The trypanosome dynein light chain roadblock presents a chemically mixed site: a helix bearing acidic side chains, a loop with a tyrosine, and strands carrying both kinds of charge. A nanobody binding here has to cover nonpolar surface while finding partners for the polar groups it takes out of water.

Target sequence: MTSERVESVLELITYTKGVAGAVVCNRNGEPIRDSFQDLDRNRAVAYSNMAADLARDAALLFSADESLDAVRVRSLNNEIIIKCHEEFLLVVIQELTK

Starting nanobody: QVQLQESGGGLVQAGDSLRLSCTTSGSSFSTARIGWFRQAPGEEREFGASITSSDKTYYADSVKGRFTISRDNAKNTVYLQMNSLKAEDTAVYYCAANVRKSAGSLSATAYWGQGTQVTVSS

Here is the predicted structure of the unmutated complex.
Amino acid sequence: MTSERVESVLELITYTKGVAGAVVCNRNGEPIRDSFQDLDRNRAVAYSNMAADLARDAALLFSADESLDAVRVRSLNNEIIIKCHEEFLLVVIQELTK
Amino acid sequence: QVQLQESGGGLVQAGDSLRLSCTTSGSSFSTARIGWFRQAPGEEREFGASITSSDKTYYADSVKGRFTISRDNAKNTVYLQMNSLKAEDTAVYYCAANVRKSAGSLSATAYWGQGTQVTVSS
Repeated sequence: MTSERVESVLELITYTKGVAGAVVCNRNGEPIRDSFQDLDRNRAVAYSNMAADLARDAALLFSADESLDAVRVRSLNNEIIIKCHEEFLLVVIQELTK
Repeated sequence: QVQLQESGGGLVQAGDSLRLSCTTSGSSFSTARIGWFRQAPGEEREFGASITSSDKTYYADSVKGRFTISRDNAKNTVYLQMNSLKAEDTAVYYCAANVRKSAGSLSATAYWGQGTQVTVSS
């Protein structure tokens, strides 16, 4: 993804029903953009760091010639999806609905 | 509940300017992130511009330098000033709000307006 495309995707996701928040970061866990309010900027760093660590570790579960596509972490009421695409990670926090 | 109403759309000629307004009802405007999106017939909805509660602004490359988003908290209104309009700007323009559910909460919800038509004739 280019920087402009990543920003456009995050903006669309930010206004999707059920999405509590979203962050785009690089594979080193450095945040590029987030949907959080300005007072919550530390959350973007925390999610980015955790997402990069999870993606790196989860990739080890698969063979070297199979690229990790996504990591899904589900709690009782929420799901966090880390979508891997090239040098970027898109982290989406969703509220579960029935 | 937050309700959003767009206004200011219409028919203009290429090169003209137009100002869209998005007025919100509800107590959460001052903490909301507001975005403008557009959708031409047969196309997917496309990001245009957004503004955070602290007035940080973001723009799609296709509108940078021509469109300006701003907010007036006293009027619960976000504006999209569109200059140097082109035929490819023809679309229905929607405003959307991302509103935090409570102070200190990560959780937010989204609301959408009904849209306003902008038609740019060449």

Residues are numbered sequentially along each chain, not by an antibody scheme. All structures are computed, and each change in binding reflects how a structure prediction rates that variant's interface, not a measurement.

In the starting model, the nanobody's R33, G35, F37, A96, N98, A110 and W112 surround target Y15, while its R33 and S50 engage target E11. CDR2 reaches target D38, and CDR3 extends toward target R43 and E95. Each round applies substitutions to the incumbent, the best design so far. Both chains have an R33, so its owner is always given.

## Round 1: position 53

S53->H in CDR2 comes out behind in the prediction. The serine only grazes target D38, and the variant cannot be placed reliably on the target. So faint an original contact does little to explain the loss.

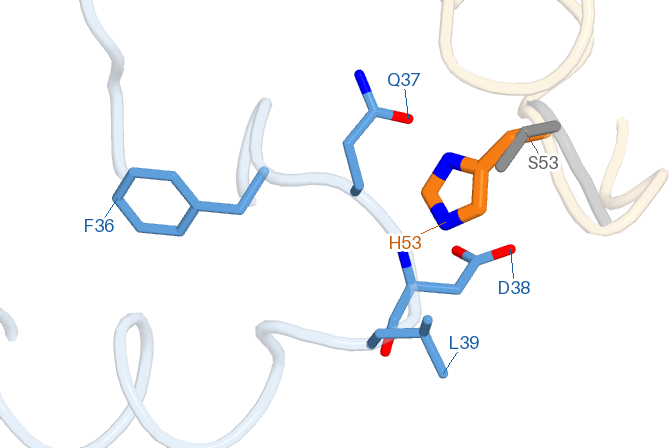
S53->H overlaid on the earlier pose near target Q37 and D38, with the old side chain gray, the new one orange and target residues blue. Dashes in these pictures mark polar contacts in a single prediction; the text counts only contacts that most of the models share.

## Round 2: position 33

With R33->F in the nanobody's CDR1, the modelled interaction gets much weaker. The arginine forms a salt bridge with target E11 and lies against Y15 and S35, despite the nearby like charge of target R33. The variant's pose is uncertain, but phenylalanine cannot pair with a carboxylate, a plausible cause.

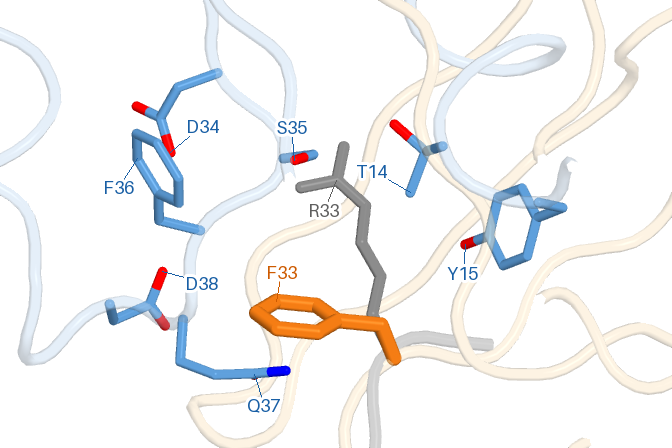
Nanobody R33->F overlaid on the earlier pose beside target Y15 and S35.

## Round 3: positions 101, 109 and 110

The predicted effect of K101->R, T109->K and A110->I, all in CDR3, is negative. Originally K101 pairs with target E95, T109 has no lasting contact, and A110 rests on target Y15. No dependable pose emerges, and the three effects cannot be separated.

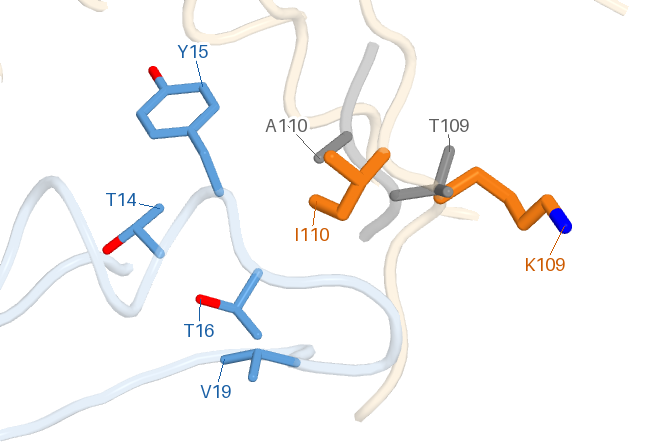
A110->I and T109->K near target T14, Y15 and T16.

## Round 4: position 58

Y58->L in CDR2 makes the modelled interaction weaker. The tyrosine lies against target R33, and an aromatic ring generally suits a flat guanidinium group better than leucine does. That may be the cause, though the variant's placement is too uncertain to show it.

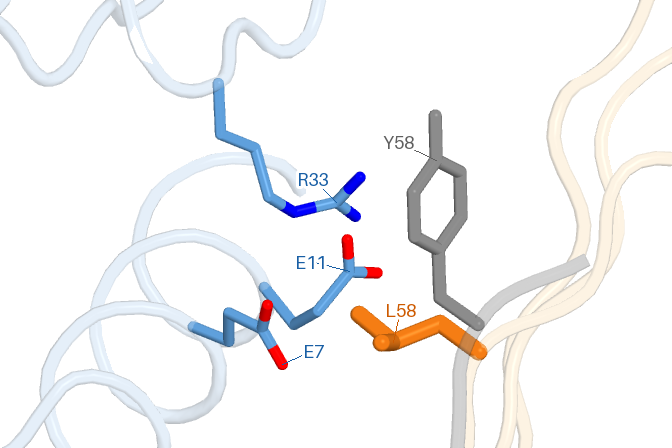
Y58->L near target E7, E11 and R33.

## Round 5: position 108

A108->W in CDR3 comes out far behind in the prediction. The alanine just brushes target V19 and A20, and the variant finds no settled pose. The indole may be too bulky for this spot.

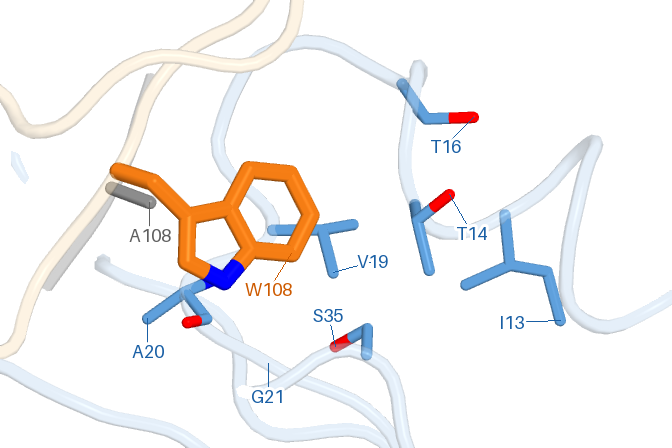
A108->W near target V19, A20 and G21.

## Round 6: positions 31, 58 and 104

For T31->I, Y58->R and G104->S, one in each CDR, the predicted effect is negative. In the incumbent, T31 skims target Q37, Y58 meets target R33, and the G104 backbone hydrogen-bonds to target R43. Without a reliable pose, no single substitution can be blamed.

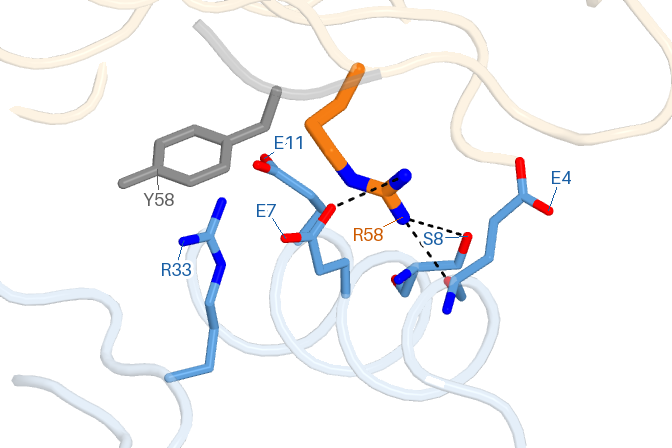
Y58->R near target E7, E11 and R33.

## Round 7: positions 33, 97 and 106

The modelled interaction gets much weaker when nanobody R33->N joins A97->M and L106->I in CDR3. A97 is marginal to target Y15, and L106 leans on target I93. Asparagine cannot keep the salt bridge to target E11, which echoes round 2, but the pose is unresolved and the other substitutions may contribute.

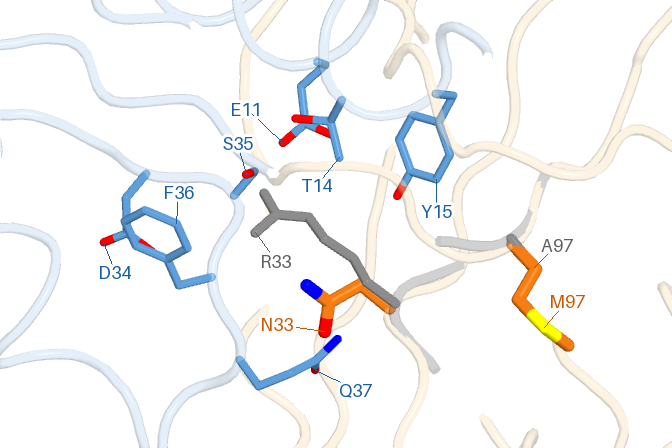
Nanobody R33->N and A97->M overlaid on the earlier pose near target E11 and Y15.

## Round 8: positions 33, 54 and 58

Nanobody R33->Q, S54->Y and Y58->M together come out behind in the prediction. They remove the charge facing target E11, the serine hydrogen-bonded to target D38, and the ring against target R33. Any of these could matter, and the variant has no trustworthy pose to distinguish them.

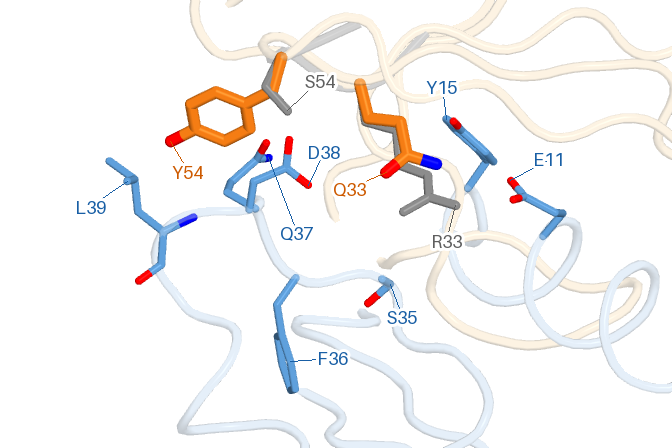
Nanobody R33->Q and S54->Y overlaid on the earlier pose near target E11, Y15 and D38.

## Round 9: positions 101, 109 and 110

K101->R, T109->K and A110->G have a strongly negative predicted effect. The variant differs from that of round 3 only at position 110, where glycine fares worse than isoleucine. Although neither is placed with certainty, this suggests value in a side chain against target Y15, or a cost to loosening the loop.

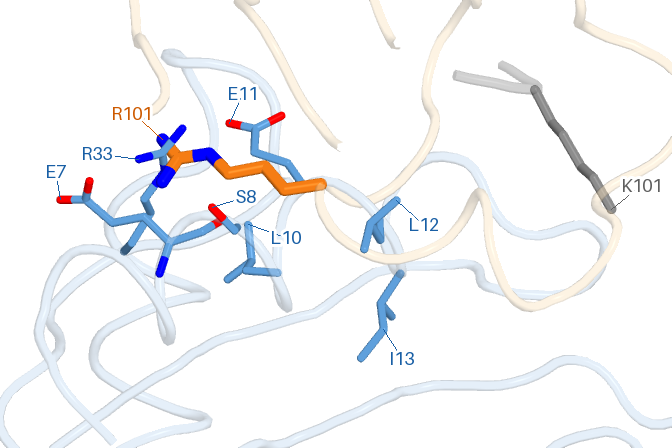
K101->R overlaid on the earlier pose, with target E7, E11 and R33 drawn.

## Round 10: position 106

With L106->E in CDR3, the modelled interaction gets much stronger. The leucine rested on target I93, whereas the glutamate lies along target R43 and forms a salt bridge with it. Elsewhere, nanobody S53 gains a hydrogen bond to target Q37, and the S54 backbone loses its bond to D38. An acid appears to suit this basic neighbourhood better than a hydrophobe. The variant becomes the incumbent.

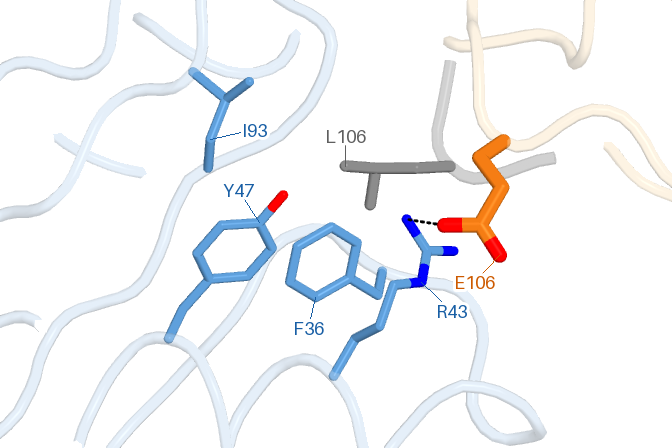
L106->E near target R43, Y47 and I93.

## Round 11: position 96

The predicted effect of A96->V, at the base of CDR3, is strongly negative. The alanine sits against target Y15, among several nanobody residues enclosing that ring. The variant's pose is undetermined, but a branched side chain probably crowds this space.

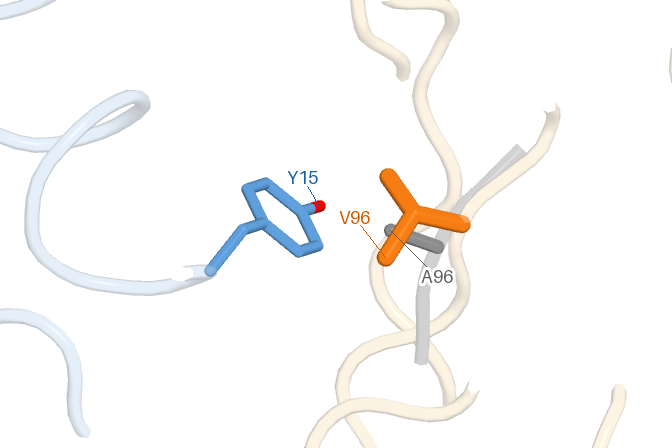
A96->V beside target Y15.

## Round 12: position 58

Y58->R, now alone, comes out far behind in the prediction. The arginine forms a salt bridge with target E11, but it lies against target R33, putting like charges together where the ring had been. Nanobody S50 loses its hydrogen bond to E11, nanobody R33 exchanges a bond to the target D34 backbone for one to S35, and framework R45 and F47 gain contacts on the helix. The new salt bridge apparently cannot repay the repulsion and the lost aromatic contact.

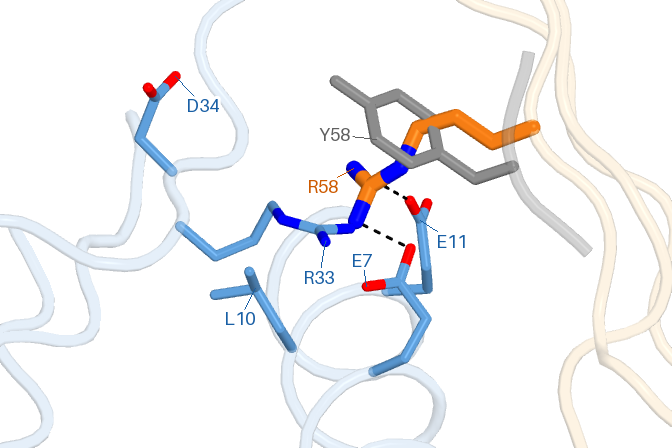
Y58->R near target E11, R33 and D34.

## Round 13: positions 101, 106 and 110

K101->R, E106->L and A110->S leave the modelled interaction much weaker, with no clear pose. By now K101 only grazes target E95, while A110 still meets Y15. Restoring leucine undoes round 10 and its salt bridge to target R43, which could account for much of the loss, though it is not isolated here.

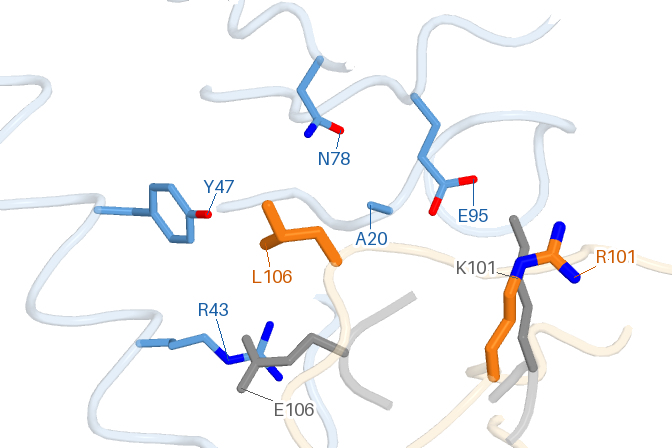
E106->L and K101->R overlaid on the earlier pose near target R43 and E95.

## Round 14: positions 54, 58 and 106

The combination of S54->N, Y58->L and E106->H falls far behind in the prediction. The replaced residues contact target D38, R33 and R43, respectively. Leucine at 58 was already unfavorable alone, and histidine lacks the negative charge that complements R43. The pose is too doubtful to apportion the loss.

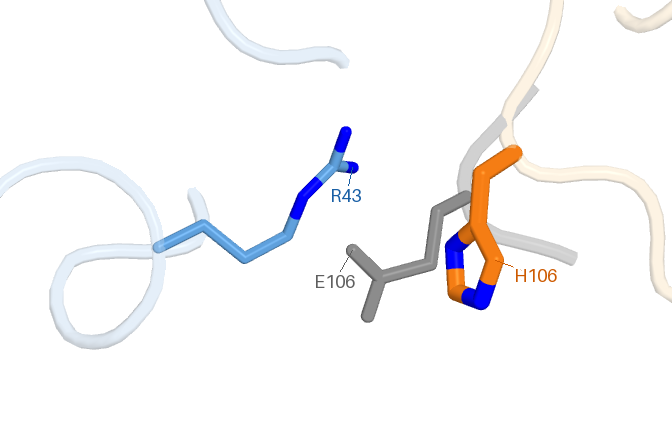
E106->H beside target R43.

## Round 15: positions 33, 50 and 52

For nanobody R33->Y, with S50->G and T52->V in CDR2, the predicted effect is strongly negative. T52 is only lightly in touch with target D38, but the arginine and serine are the polar partners of target E11. Removing both may leave that carboxylate unsatisfied, although no firm pose is available to confirm it.

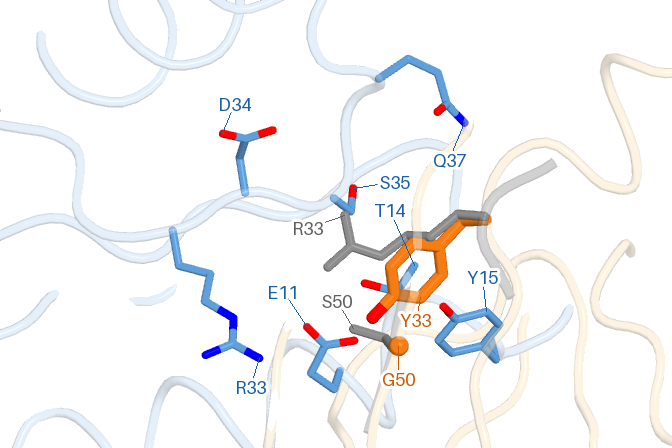
Nanobody R33->Y and S50->G overlaid on the earlier pose near target E11, Y15 and R33.

## Round 16: positions 56, 98 and 108

K56->S in CDR2, with N98->H and A108->H in CDR3, comes out ahead in the prediction. Position 56 has no persistent contact before or after. H98 keeps the asparagine's contact with target T14 and Y15, but hydrogen-bonds to the backbone of V19 instead of T14. Where A108 scarcely reached the target, H108 rests on A20, makes a backbone-to-backbone hydrogen bond with G18, and bonds to E95 through both backbone and side chain.

Nanobody A110 also gains contact with target T16, while E106 loses its close fit along R43 and S53 its bond to Q37. The histidines are the likely source of the gain, though neither is tested alone. Unlike the tryptophan of round 5, histidine at 108 offers a compact, polar ring. All three substitutions pass into the new incumbent.

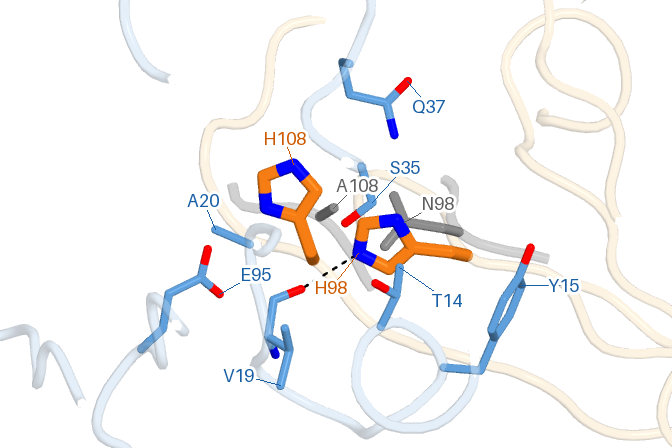
N98->H and A108->H near target Y15, V19, A20 and E95.

## Round 17: positions 52, 98 and 109

The modelled interaction gets much weaker with T52->Y, H98->T and T109->Q. T52 has no regular contact, and T109 merely skirts target K17 and G18. Losing the ring that meets target T14 and Y15 and bonds to the V19 backbone is a plausible cause, but the pose is unreliable and the substitutions are confounded.

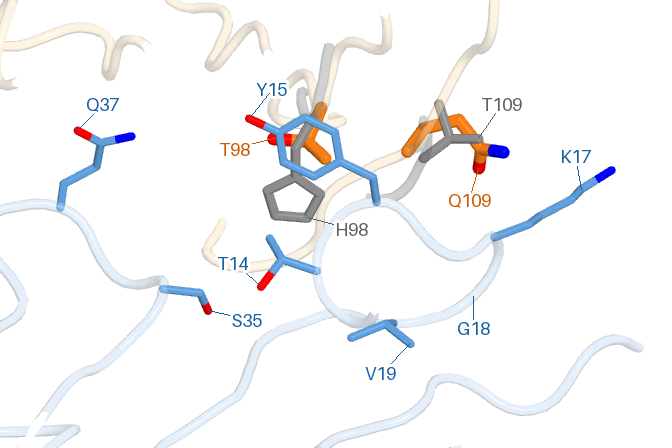
H98->T and T109->Q near target T14, Y15, K17, G18 and V19.

## Round 18: position 33

Nanobody R33->T has a strongly negative predicted effect. The threonine touches and hydrogen-bonds to target Q37, but the arginine's contacts with E11, Y15 and S35 are gone. Nanobody S50 also releases E11, and Y58 leaves target R33. A new salt bridge from framework E44 to target R5 does not compensate. The arginine seems to hold its neighbours' contacts in place as well as supplying its own.

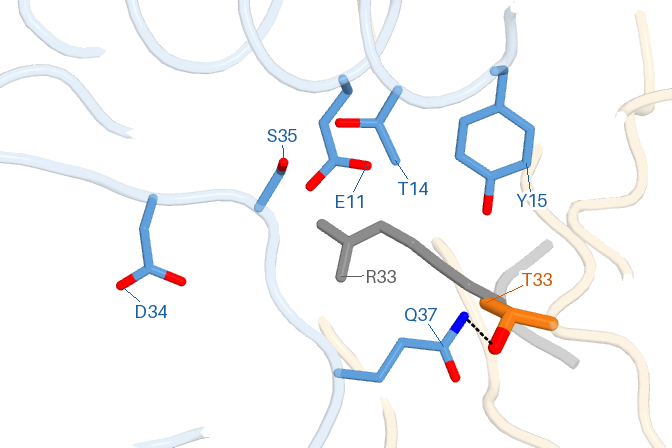
Nanobody R33->T near target E11, Y15, S35 and Q37.

## Round 19: positions 33, 53 and 110

Nanobody R33->M, S53->K and A110->S come out far behind in the prediction. Methionine still meets target Y15 but forfeits the E11 salt bridge. K53 just reaches target D38, where S53 had no stable contact, and S110 keeps Y15 but loses T16. Hydrogen bonds from nanobody S50 to E11 and from H108 to E95 also disappear. The result suggests that length without charge is insufficient at position 33, although the other substitutions may share the cost.

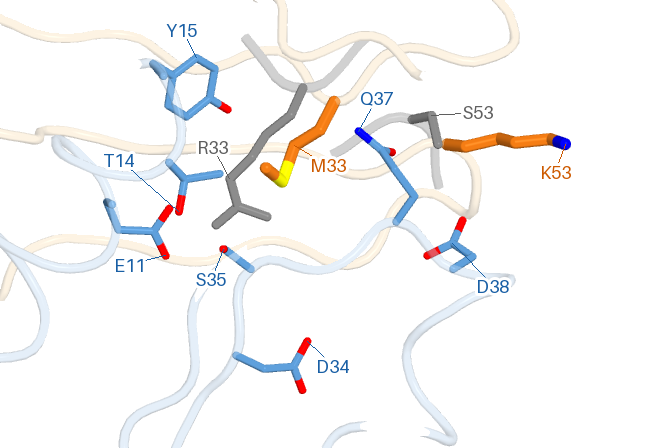
Nanobody R33->M and S53->K near target E11, Y15 and D38.

## What the target asks of a binder

The best design overall is that of round 16, carrying K56->S, N98->H, L106->E and A108->H. It comes out far ahead of the start in the prediction, with a confidently modelled interface.

Final nanobody: QVQLQESGGGLVQAGDSLRLSCTTSGSSFSTARIGWFRQAPGEEREFGASITSSDSTYYADSVKGRFTISRDNAKNTVYLQMNSLKAEDTAVYYCAAHVRKSAGSESHTAYWGQGTQVTVSS

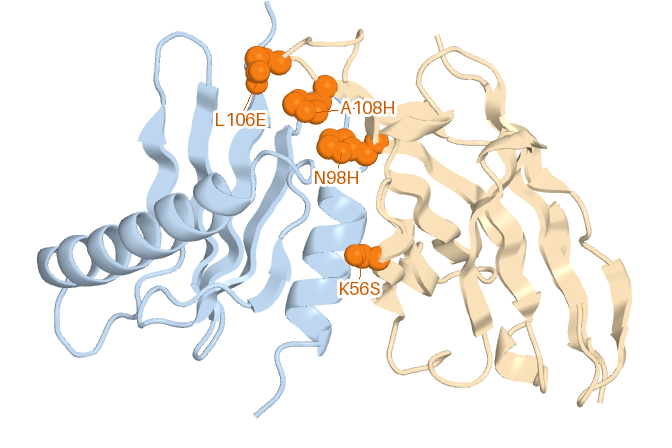
The final complex, with the target pale blue, the nanobody pale orange and side chains that differ from the start as orange spheres.

The predictions favor a close enclosure of target Y15, with small alanines at nanobody positions 96 and 110, aromatic F37 and W112, and hydrogen bonds from G35 and W112. Framework F37 and F47 cover the adjoining helix. Target E11 is best served by arginine at nanobody position 33, supported by S50, and target R33 by tyrosine at 58.

In CDR3, the predictions favor histidines at 98 and 108, taken together, which bond to the target's G18 and V19 backbone and to E95. They also favor glutamate at 106, although its salt bridge to target R43 is not among the steady contacts of the final model.

The predictions argue against removing the charge at nanobody position 33, putting leucine or arginine at 58, and adding a branch at 96 or an indole at 108. A new salt bridge is no assurance of stronger predicted binding when it brings like charges together or displaces existing contacts.